Researcher: The target is a cupin domain-containing protein from Actinomycetes, possibly one domain of it: MPLARGQVKHALPTLGENTATVVVQHIVMPPGGTTGWHYHPGPLLVVVSQGTLTHTLASDLSTETATAGQAFVEAAGLEHGHVGDNLGTEDLIMYAVYFLPAPDSPLAIDMDLPRPGPAGEPDTAPHP

The starting minibinder is: MAGRFTKDEIEAVREVLEIAEELLEQVEKGKSQFIGHLSREEQIRILKPMIPRLRRILKEQEKRR

This is the structural model for those sequences.
Amino acid sequence: MPLARGQVKHALPTLGENTATVVVQHIVMPPGGTTGWHYHPGPLLVVVSQGTLTHTLASDLSTETATAGQAFVEAAGLEHGHVGDNLGTEDLIMYAVYFLPAPDSPLAIDMDLPRPGPAGEPDTAPHP
Amino acid sequence: MAGRFTKDEIEAVREVLEIAEELLEQVEKGKSQFIGHLSREEQIRILKPMIPRLRRILKEQEKRR
Repeated sequence: MPLARGQVKHALPTLGENTATVVVQHIVMPPGGTTGWHYHPGPLLVVVSQGTLTHTLASDLSTETATAGQAFVEAAGLEHGHVGDNLGTEDLIMYAVYFLPAPDSPLAIDMDLPRPGPAGEPDTAPHP
Repeated sequence: MAGRFTKDEIEAVREVLEIAEELLEQVEKGKSQFIGHLSREEQIRILKPMIPRLRRILKEQEKRR
């Protein structure tokens, strides 16, 4: 089953000269959907066409939103791990354009991190 | 390059290119808020090479029609 509810049902073919050099992905995420924590092997351009993306960074749990008509870029690498959520009431529709380092690169690499919320210090840390 | 793109794929790339060009303009003017704590210079470094690559893809696919 999909890793996240409403994960993309269609991906456009690789558009570059090599397989998987550039991939354009059409993403439809229903209300309550999530990408899960992940990072990317290459940079991305993200375009929101409907709804609101809530984007949370793994590094400091800072959160920003992007709505229909907005676009932004993401950097590659583990240090830029993040999660995208649809906290709205309509489908979130996006295009993600991936610029991959190799033809066999995955689009995203999952991270095993807790969801945003109270800080999860070591399981033995009683006070914060 | 071996594959042909469909009409819908070409149109999607065209729309993405227009949006990328507009985004670069906004970032260069200091008007766009970035996500992921990227500085203005980092956003430009990432975005600027994307545009000629998308243009080349479009040009090659339009000539093959």

Modeller: All the structures and binding outcomes here are computed, not measured.

Researcher: Is Ala2Met + Val16Tyr in the binder tolerated without loss of predicted affinity?

Modeller: Yes, and predicted affinity even improves. Met2, in the opening loop, reaches target Leu15, whereas alanine had no steady partner. In helix 1, Tyr16 keeps valine's contact with target Val97 and adds Val24. Both larger side chains plausibly cover more hydrophobic surface, though neither can be credited alone. Binder Gln33 also gains a hydrogen bond to target Gln70. This becomes the best design so far.

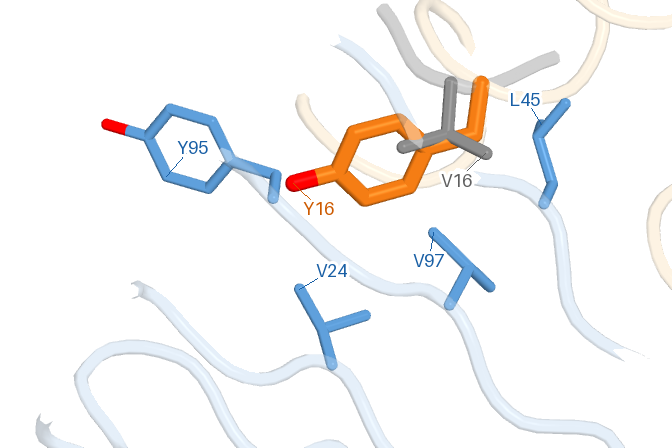
Val16Tyr beside target Val24, Leu45, Tyr95 and Val97, with the old side chain gray, the new one orange and target residues blue. Dashes in these pictures mark polar contacts in a single prediction; the text follows the consensus of the predictions, so the two can differ.

Researcher: Does Ile35Pro + Arg53Ile tend to improve or spoil binding?

Modeller: It tends to spoil predicted binding, so it is dropped. Ile35, in the central loop, lay against target His55, Glu64 and Phe72 and made a backbone hydrogen bond to Glu64. Proline, which has no backbone NH, only grazes Glu64, while binder Phe34 moves onto His55 and Glu64. In helix 2, Ile53 keeps arginine's contact with target Phe99 and adds Thr19. Either substitution could be responsible.

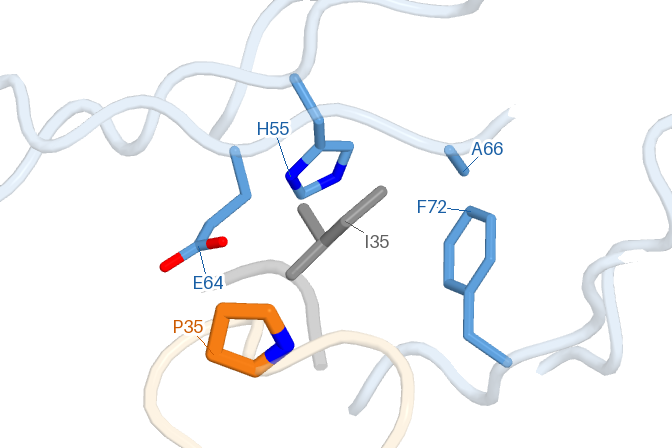
Ile35Pro with target His55, Glu64, Ala66 and Phe72.

Researcher: Classify the effect of Ile35Pro + Met50Gln on binding as increased, decreased or unchanged.

Modeller: Greatly decreased in the prediction, and neither is kept. Pro35 again retains only target Glu64. Met50, in helix 2, sat among target Pro43, Leu44, Val73 and Phe99, but glutamine touches just Phe99, which binder Arg53 now leaves. A polar amide probably suits that greasy patch poorly, although this pair cannot separate the effects.

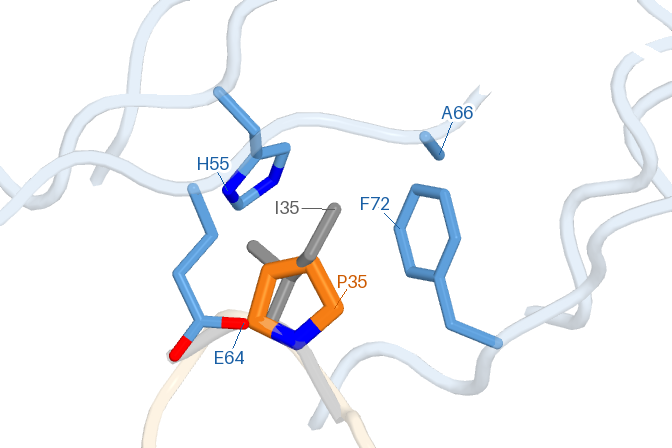
Ile35Pro near target His55, Glu64, Ala66 and Phe72.

Researcher: Does the Ala12Leu variant lose or gain affinity relative to the best design so far?

Modeller: It loses predicted affinity, so alanine stays. Leu12 extends from helix 1 to target Val24 and Tyr95, where alanine had no stable contact, but binder Gln33 loses its hydrogen bond to target Gln70. The extra bulk may disturb how the helix sits, so new hydrophobic contact is not automatically a benefit.

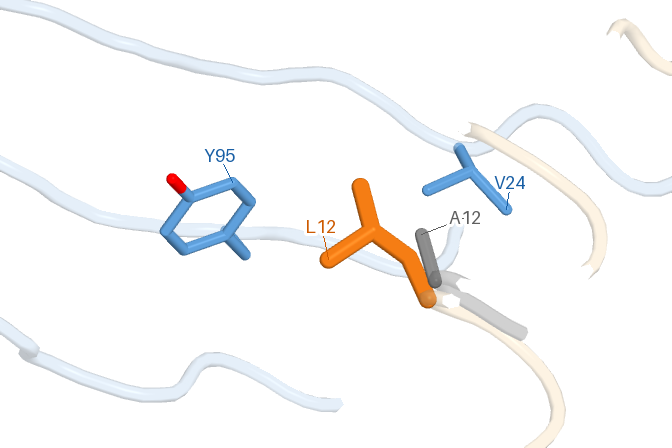
Ala12Leu beside target Val24 and Tyr95, with the old binder laid onto the new pose.

Researcher: Good or bad for binding: Phe5Tyr + Glu9Leu + Ile35Arg + Leu38Tyr?

Modeller: Very bad, as modelled, and all are discarded. Tyr5 loses phenylalanine's faint contact with target Pro13, and position 9 trades target Leu12 for Leu15. Arg35 merely brushes target Glu64, giving up isoleucine's packing and backbone hydrogen bond. Tyr38 meets target Glu74 and Ala75 and hydrogen-bonds to the Ala75 backbone, where leucine touched only lightly. The binder shifts, and its Leu23 leaves target Phe72. No single substitution can be blamed.

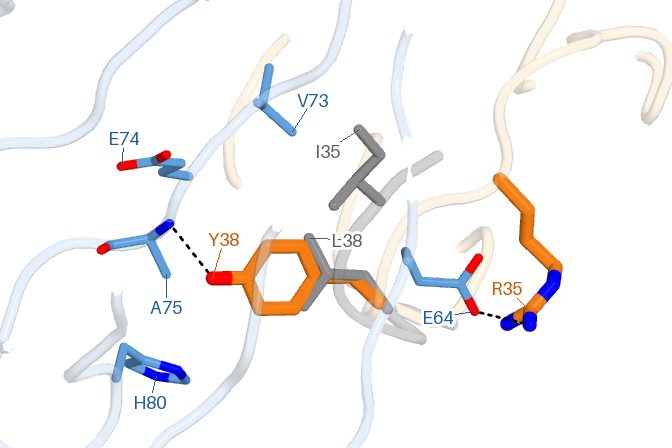
Ile35Arg and Leu38Tyr with target Glu64, Val73, Glu74, Ala75 and His80, with the old binder laid onto the new pose.

Researcher: Is Ile35Pro + Gln43Glu + Pro49Phe + Leu54Phe tolerated without loss of affinity?

Modeller: Yes, and computed affinity rises. In helix 2, Phe49 lies against target Pro43 and Phe99, where proline had no steady contact, and Phe54 adds target Val97 to leucine's Phe99. Glu43 skims target Val73, as glutamine did. Pro35 again only grazes target Glu64, while binder Gln33 and Phe34 pick up target Phe72 and His55, respectively.

The aromatic rings plausibly cover the hydrophobic face better, and removing Pro49 may steady the helix, but neither idea is isolated. Pro35 is evidently acceptable in this company. All four carry forward.

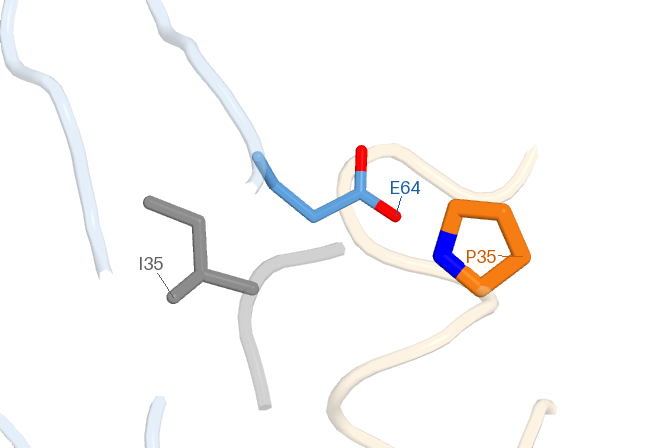
Ile35Pro beside target Glu64, with the old binder laid onto the new pose.

Researcher: Does Glu9Asp + Leu23Phe tend to improve or spoil binding?

Modeller: It spoils predicted binding severely and is rejected. In the best design so far, Glu9 touches and hydrogen-bonds to target His10, and Leu23 rests on target Ala71. The variant has no reliable placement, so its contacts are unknown. Aspartate may be too short, or phenylalanine too bulky.

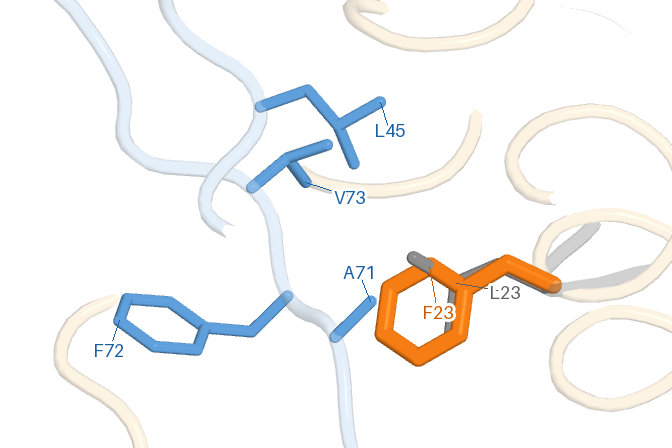
Leu23Phe near target Leu45, Ala71, Phe72 and Val73, with the variant laid onto the earlier design's pose.

Researcher: Is binding increased, decreased or unchanged by Met50Gln alone?

Modeller: Sharply decreased in the model, with no dependable binding arrangement left. Met50 nestles among target Pro43, Leu44, Leu45, Val73 and Phe99. Glutamine is similar in length, so the likely problem is burying a polar group among nonpolar residues. This could also account for much of the earlier loss alongside Ile35Pro. Methionine stays.

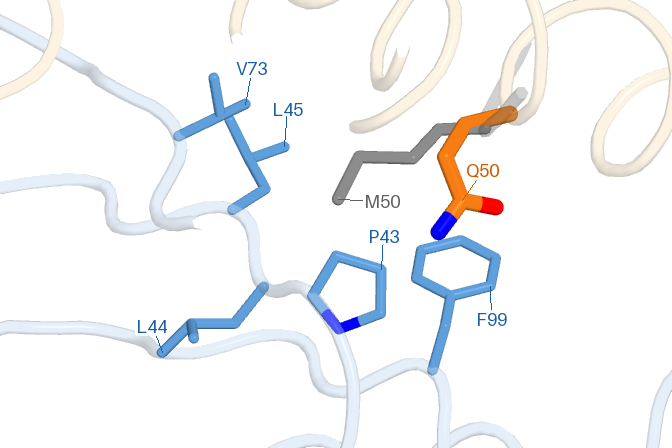
Met50Gln among target Pro43, Leu44, Leu45, Val73 and Phe99, with the variant laid onto the earlier design's pose.

Researcher: Does the Glu9His + Phe49Val variant lose or gain affinity?

Modeller: It loses a great deal of predicted affinity and cannot be positioned with confidence, so it is set aside. It replaces both the carboxylate that bonded to target His10 and the ring that covered target Pro43 and Phe99. Valine has less reach and is a weaker helix former, but the histidine could matter too.

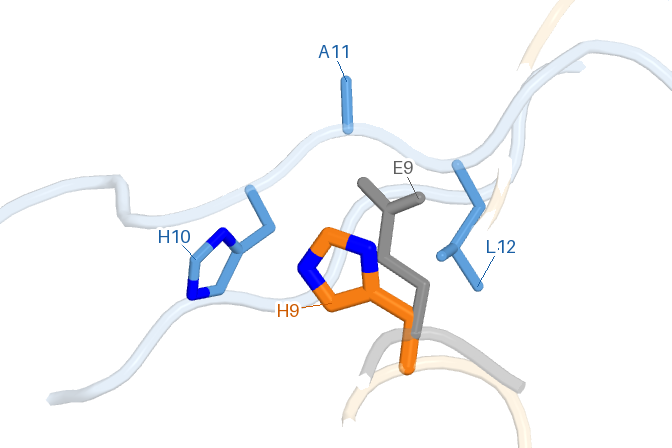
Glu9His with target His10, Ala11 and Leu12.

Researcher: Good or bad for binding: Phe34Met?

Modeller: Good, by prediction. In the central loop, Met34 keeps phenylalanine's contacts with target His55, Glu64, Thr65 and Phe72, but not Ala66. Binder Phe5 also leaves target Pro13. The contacts alone do not explain the gain, though a flexible chain may fit here more comfortably than a rigid ring. This is now the best design so far.

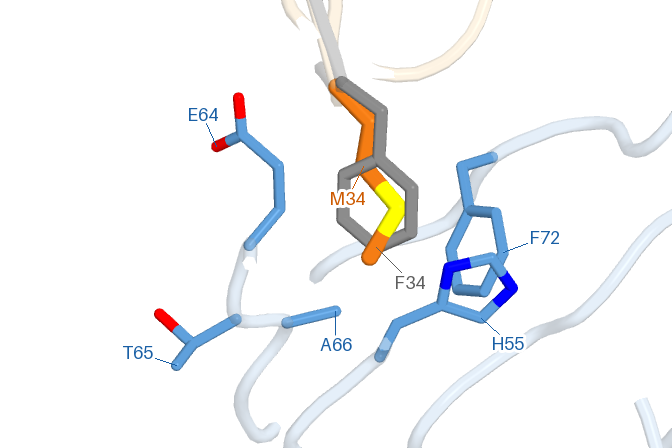
Phe34Met against target His55, Glu64, Thr65, Ala66 and Phe72.

Researcher: Is Met34Ser tolerated without loss of affinity?

Modeller: No, predicted affinity is lost, so Met34 remains. Serine holds none of methionine's contacts. The loop's contacts rearrange: binder Pro35 gains target Ala66 and a backbone hydrogen bond to His55, while binder Gly36 loses its bond to target Glu64 and binder Gln33 leaves target Phe72. Position 34 seems to need a substantial nonpolar side chain to anchor the loop.

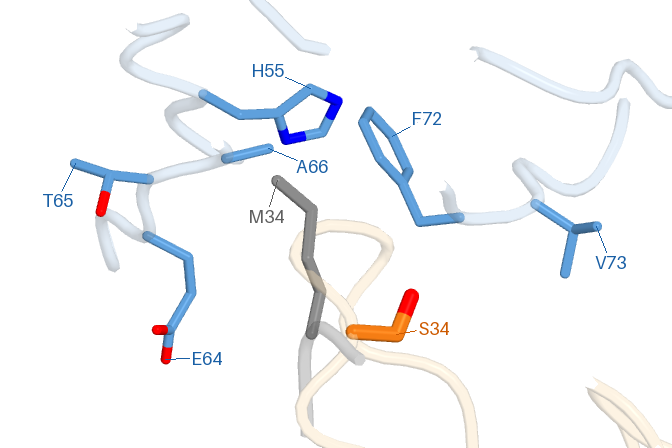
Met34Ser with target His55, Glu64, Thr65, Ala66, Phe72 and Val73.

Researcher: Does Met2Pro + Leu38Phe + Glu42Lys + Ile46Glu tend to improve or spoil binding?

Modeller: It spoils modelled binding badly, leaving no trustworthy complex, and nothing is kept. Beforehand, Met2 touched target Leu12, Leu38 touched target Val73, Glu42 skimmed target Ala75, and Ile46 covered both Val73 and Ala75. A charge at that nonpolar spot makes Ile46Glu a reasonable suspect, but only a suspect.

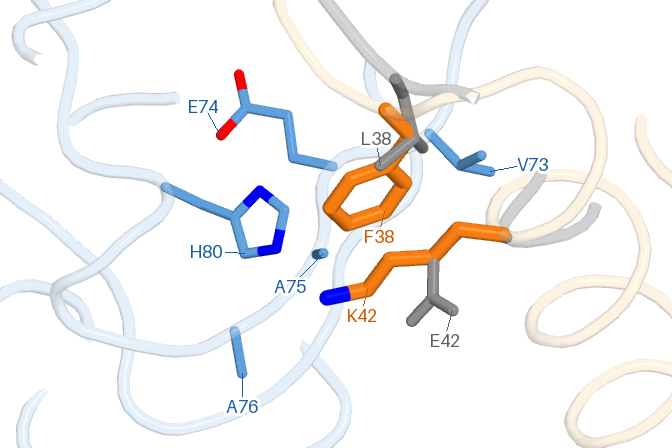
Leu38Phe and Glu42Lys near target Val73, Glu74, Ala75 and His80, with the variant laid onto the earlier design's pose.

Researcher: Classify the effect of Phe5Met as increased, decreased or unchanged.

Modeller: Predicted binding is essentially unchanged, and Phe5 stays. The ring touched target His10, whereas methionine finds no steady partner, and binder Ile57 gains target Val22. This opening-loop contact appears to contribute little.

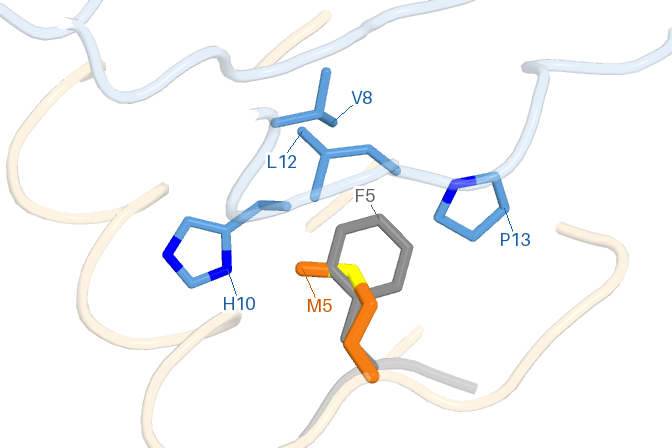
Phe5Met near target Val8, His10, Leu12 and Pro13.

Researcher: Does the Glu42Ala variant lose or gain affinity?

Modeller: Neither, to any clear degree in the prediction, so Glu42 is retained. Alanine gives up only a glancing contact between helix 2 and target Ala75. Elsewhere, small adjustments include binder Glu9 trading target Val8 for Leu12. The negative charge at 42 seems dispensable.

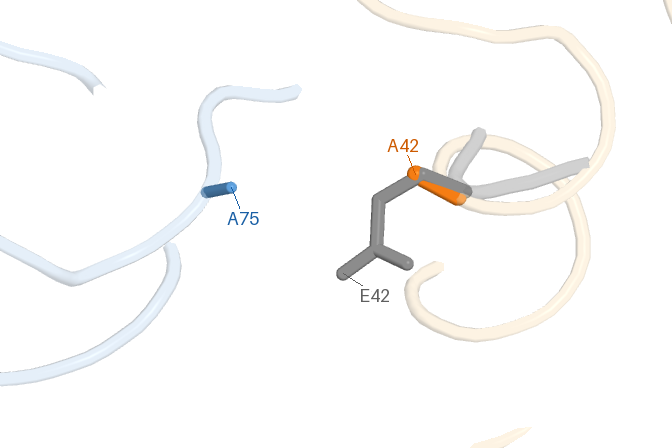
Glu42Ala beside target Ala75.

Researcher: Good or bad for binding: Met2Leu?

Modeller: Bad, as computed, and methionine stays. Met2 reached target Leu12, while leucine makes no lasting contact. Binder Tyr16 gains target Val47, but binder Met34 loses target Thr65. Both side chains at position 2 are hydrophobic, so methionine's longer, unbranched shape may be what counts.

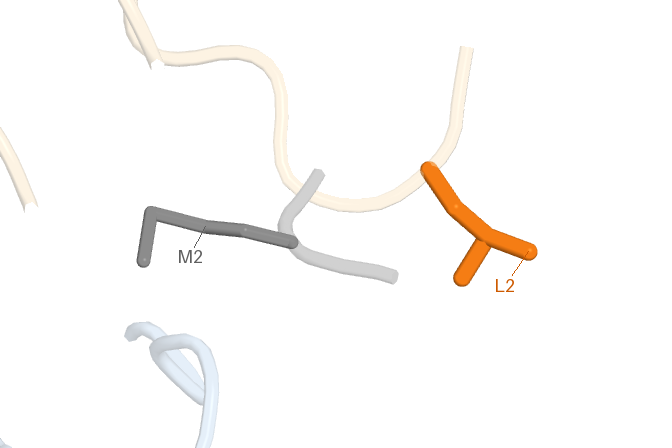
Met2Leu, with the old binder laid onto the new pose and no target residue close enough to draw.

Researcher: Is Glu42Tyr + Ile57Phe tolerated without loss of affinity?

Modeller: No, predicted affinity falls steeply and the binder's position becomes uncertain, so both are dropped. Glu42 was just within reach of target Ala75, and Ile57, late in helix 2, lay against target Leu12. Either new ring might crowd its surroundings.

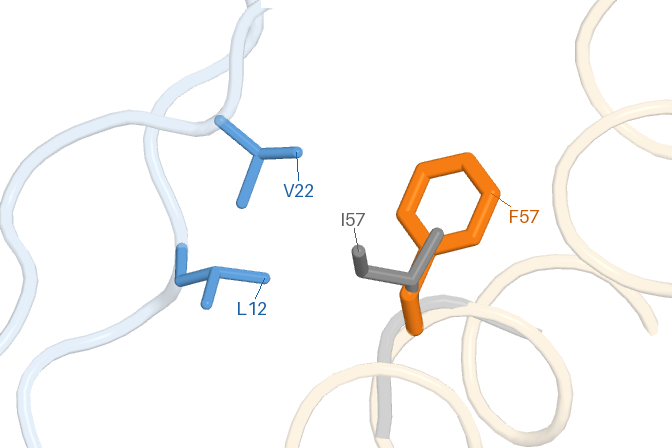
Ile57Phe near target Leu12 and Val22, with the variant laid onto the earlier design's pose.

Researcher: Does Leu23Met + Ile46Met tend to improve or spoil binding?

Modeller: It is predicted to spoil it greatly, with no credible placement, and is not adopted. Leu23 met target Ala71, and Ile46 met target Val73 and Ala75. Both positions stay hydrophobic, which suggests that a compact, branched shape matters in at least one.

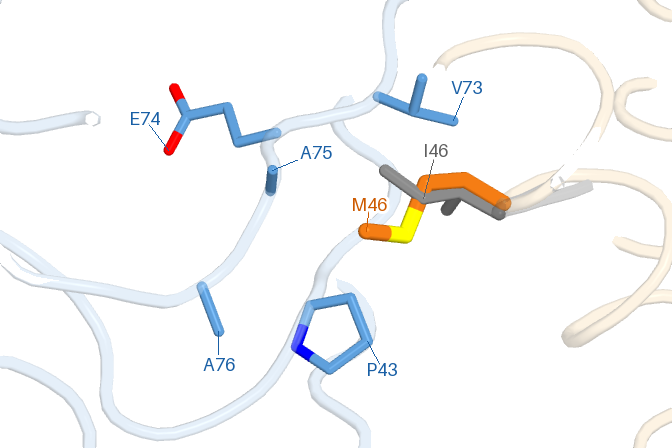
Ile46Met with target Pro43, Val73, Glu74, Ala75 and Ala76.

Researcher: Is binding increased, decreased or unchanged by Glu42Ile?

Modeller: Heavily decreased in the prediction, so Glu42 stays. Isoleucine brushes target Ala75 just as glutamate did, yet the binder shifts. Its Gln33, Met34 and His37 lose target Phe72, Thr65 and Thr56, respectively. The local contact does not explain this. Since alanine was tolerated, branched bulk is a likelier cause than lost charge.

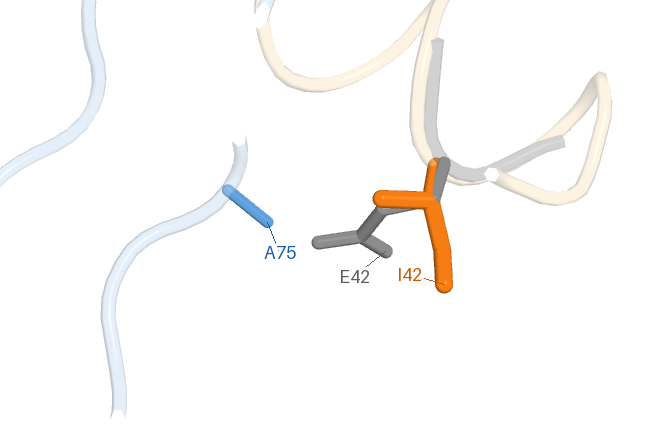
Glu42Ile beside target Ala75.

Researcher: Which design is best overall?

Modeller: The one carrying Ala2Met + Val16Tyr + Phe34Met + Ile35Pro + Gln43Glu + Pro49Phe + Leu54Phe. It has a confidently modelled interface and is predicted to bind far better than the start: MMGRFTKDEIEAVREYLEIAEELLEQVEKGKSQMPGHLSREEEIRILKFMIPRFRRILKEQEKRR

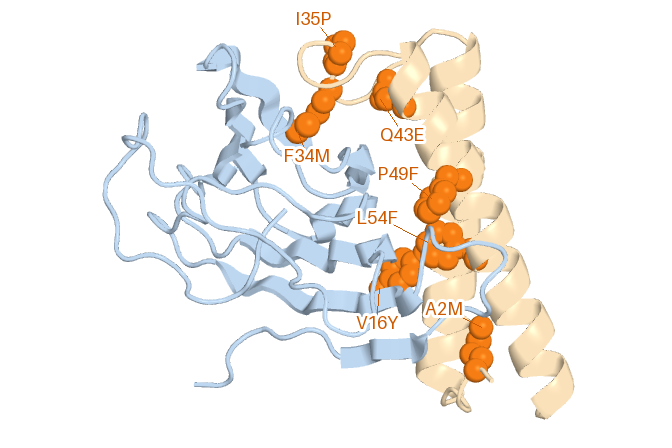
The whole final complex, with the target pale blue, the binder pale orange and side chains that differ from the start as orange spheres.

Researcher: What does this target want from a binder?

Modeller: The predictions favor hydrophobic coverage of its strands. Binder Met50 has the clearest support, sitting among target Pro43, Leu44, Leu45, Val73 and Phe99. Aromatics at binder positions 16, 49 and 54 extend that coverage over target Val24, Pro43, Val97 and Phe99, though each arrived with other substitutions. Binder Ile19, Leu23, Leu38, Ile46, Leu47 and Ile57 supply the surrounding aliphatic contacts.

In the loops, the predictions favor methionine at 34, against target His55 and Phe72, and at 2, reaching target Leu12. Polar contacts accompany these: binder Gly36 hydrogen-bonds through its backbone to target Glu64, His37 to target His55 and Ser62, and Arg53 to target Thr19.

They disfavor glutamine at 50, serine at 34, leucine at 2 or 12, and isoleucine at 42. Every variant altering binder Glu9, Leu23 or Ile46 also fares much worse in the models, but always with other changes, so keeping those is a precaution. Overall, the predictions favor nonpolar side chains whose shape fits the site over simply adding bulk.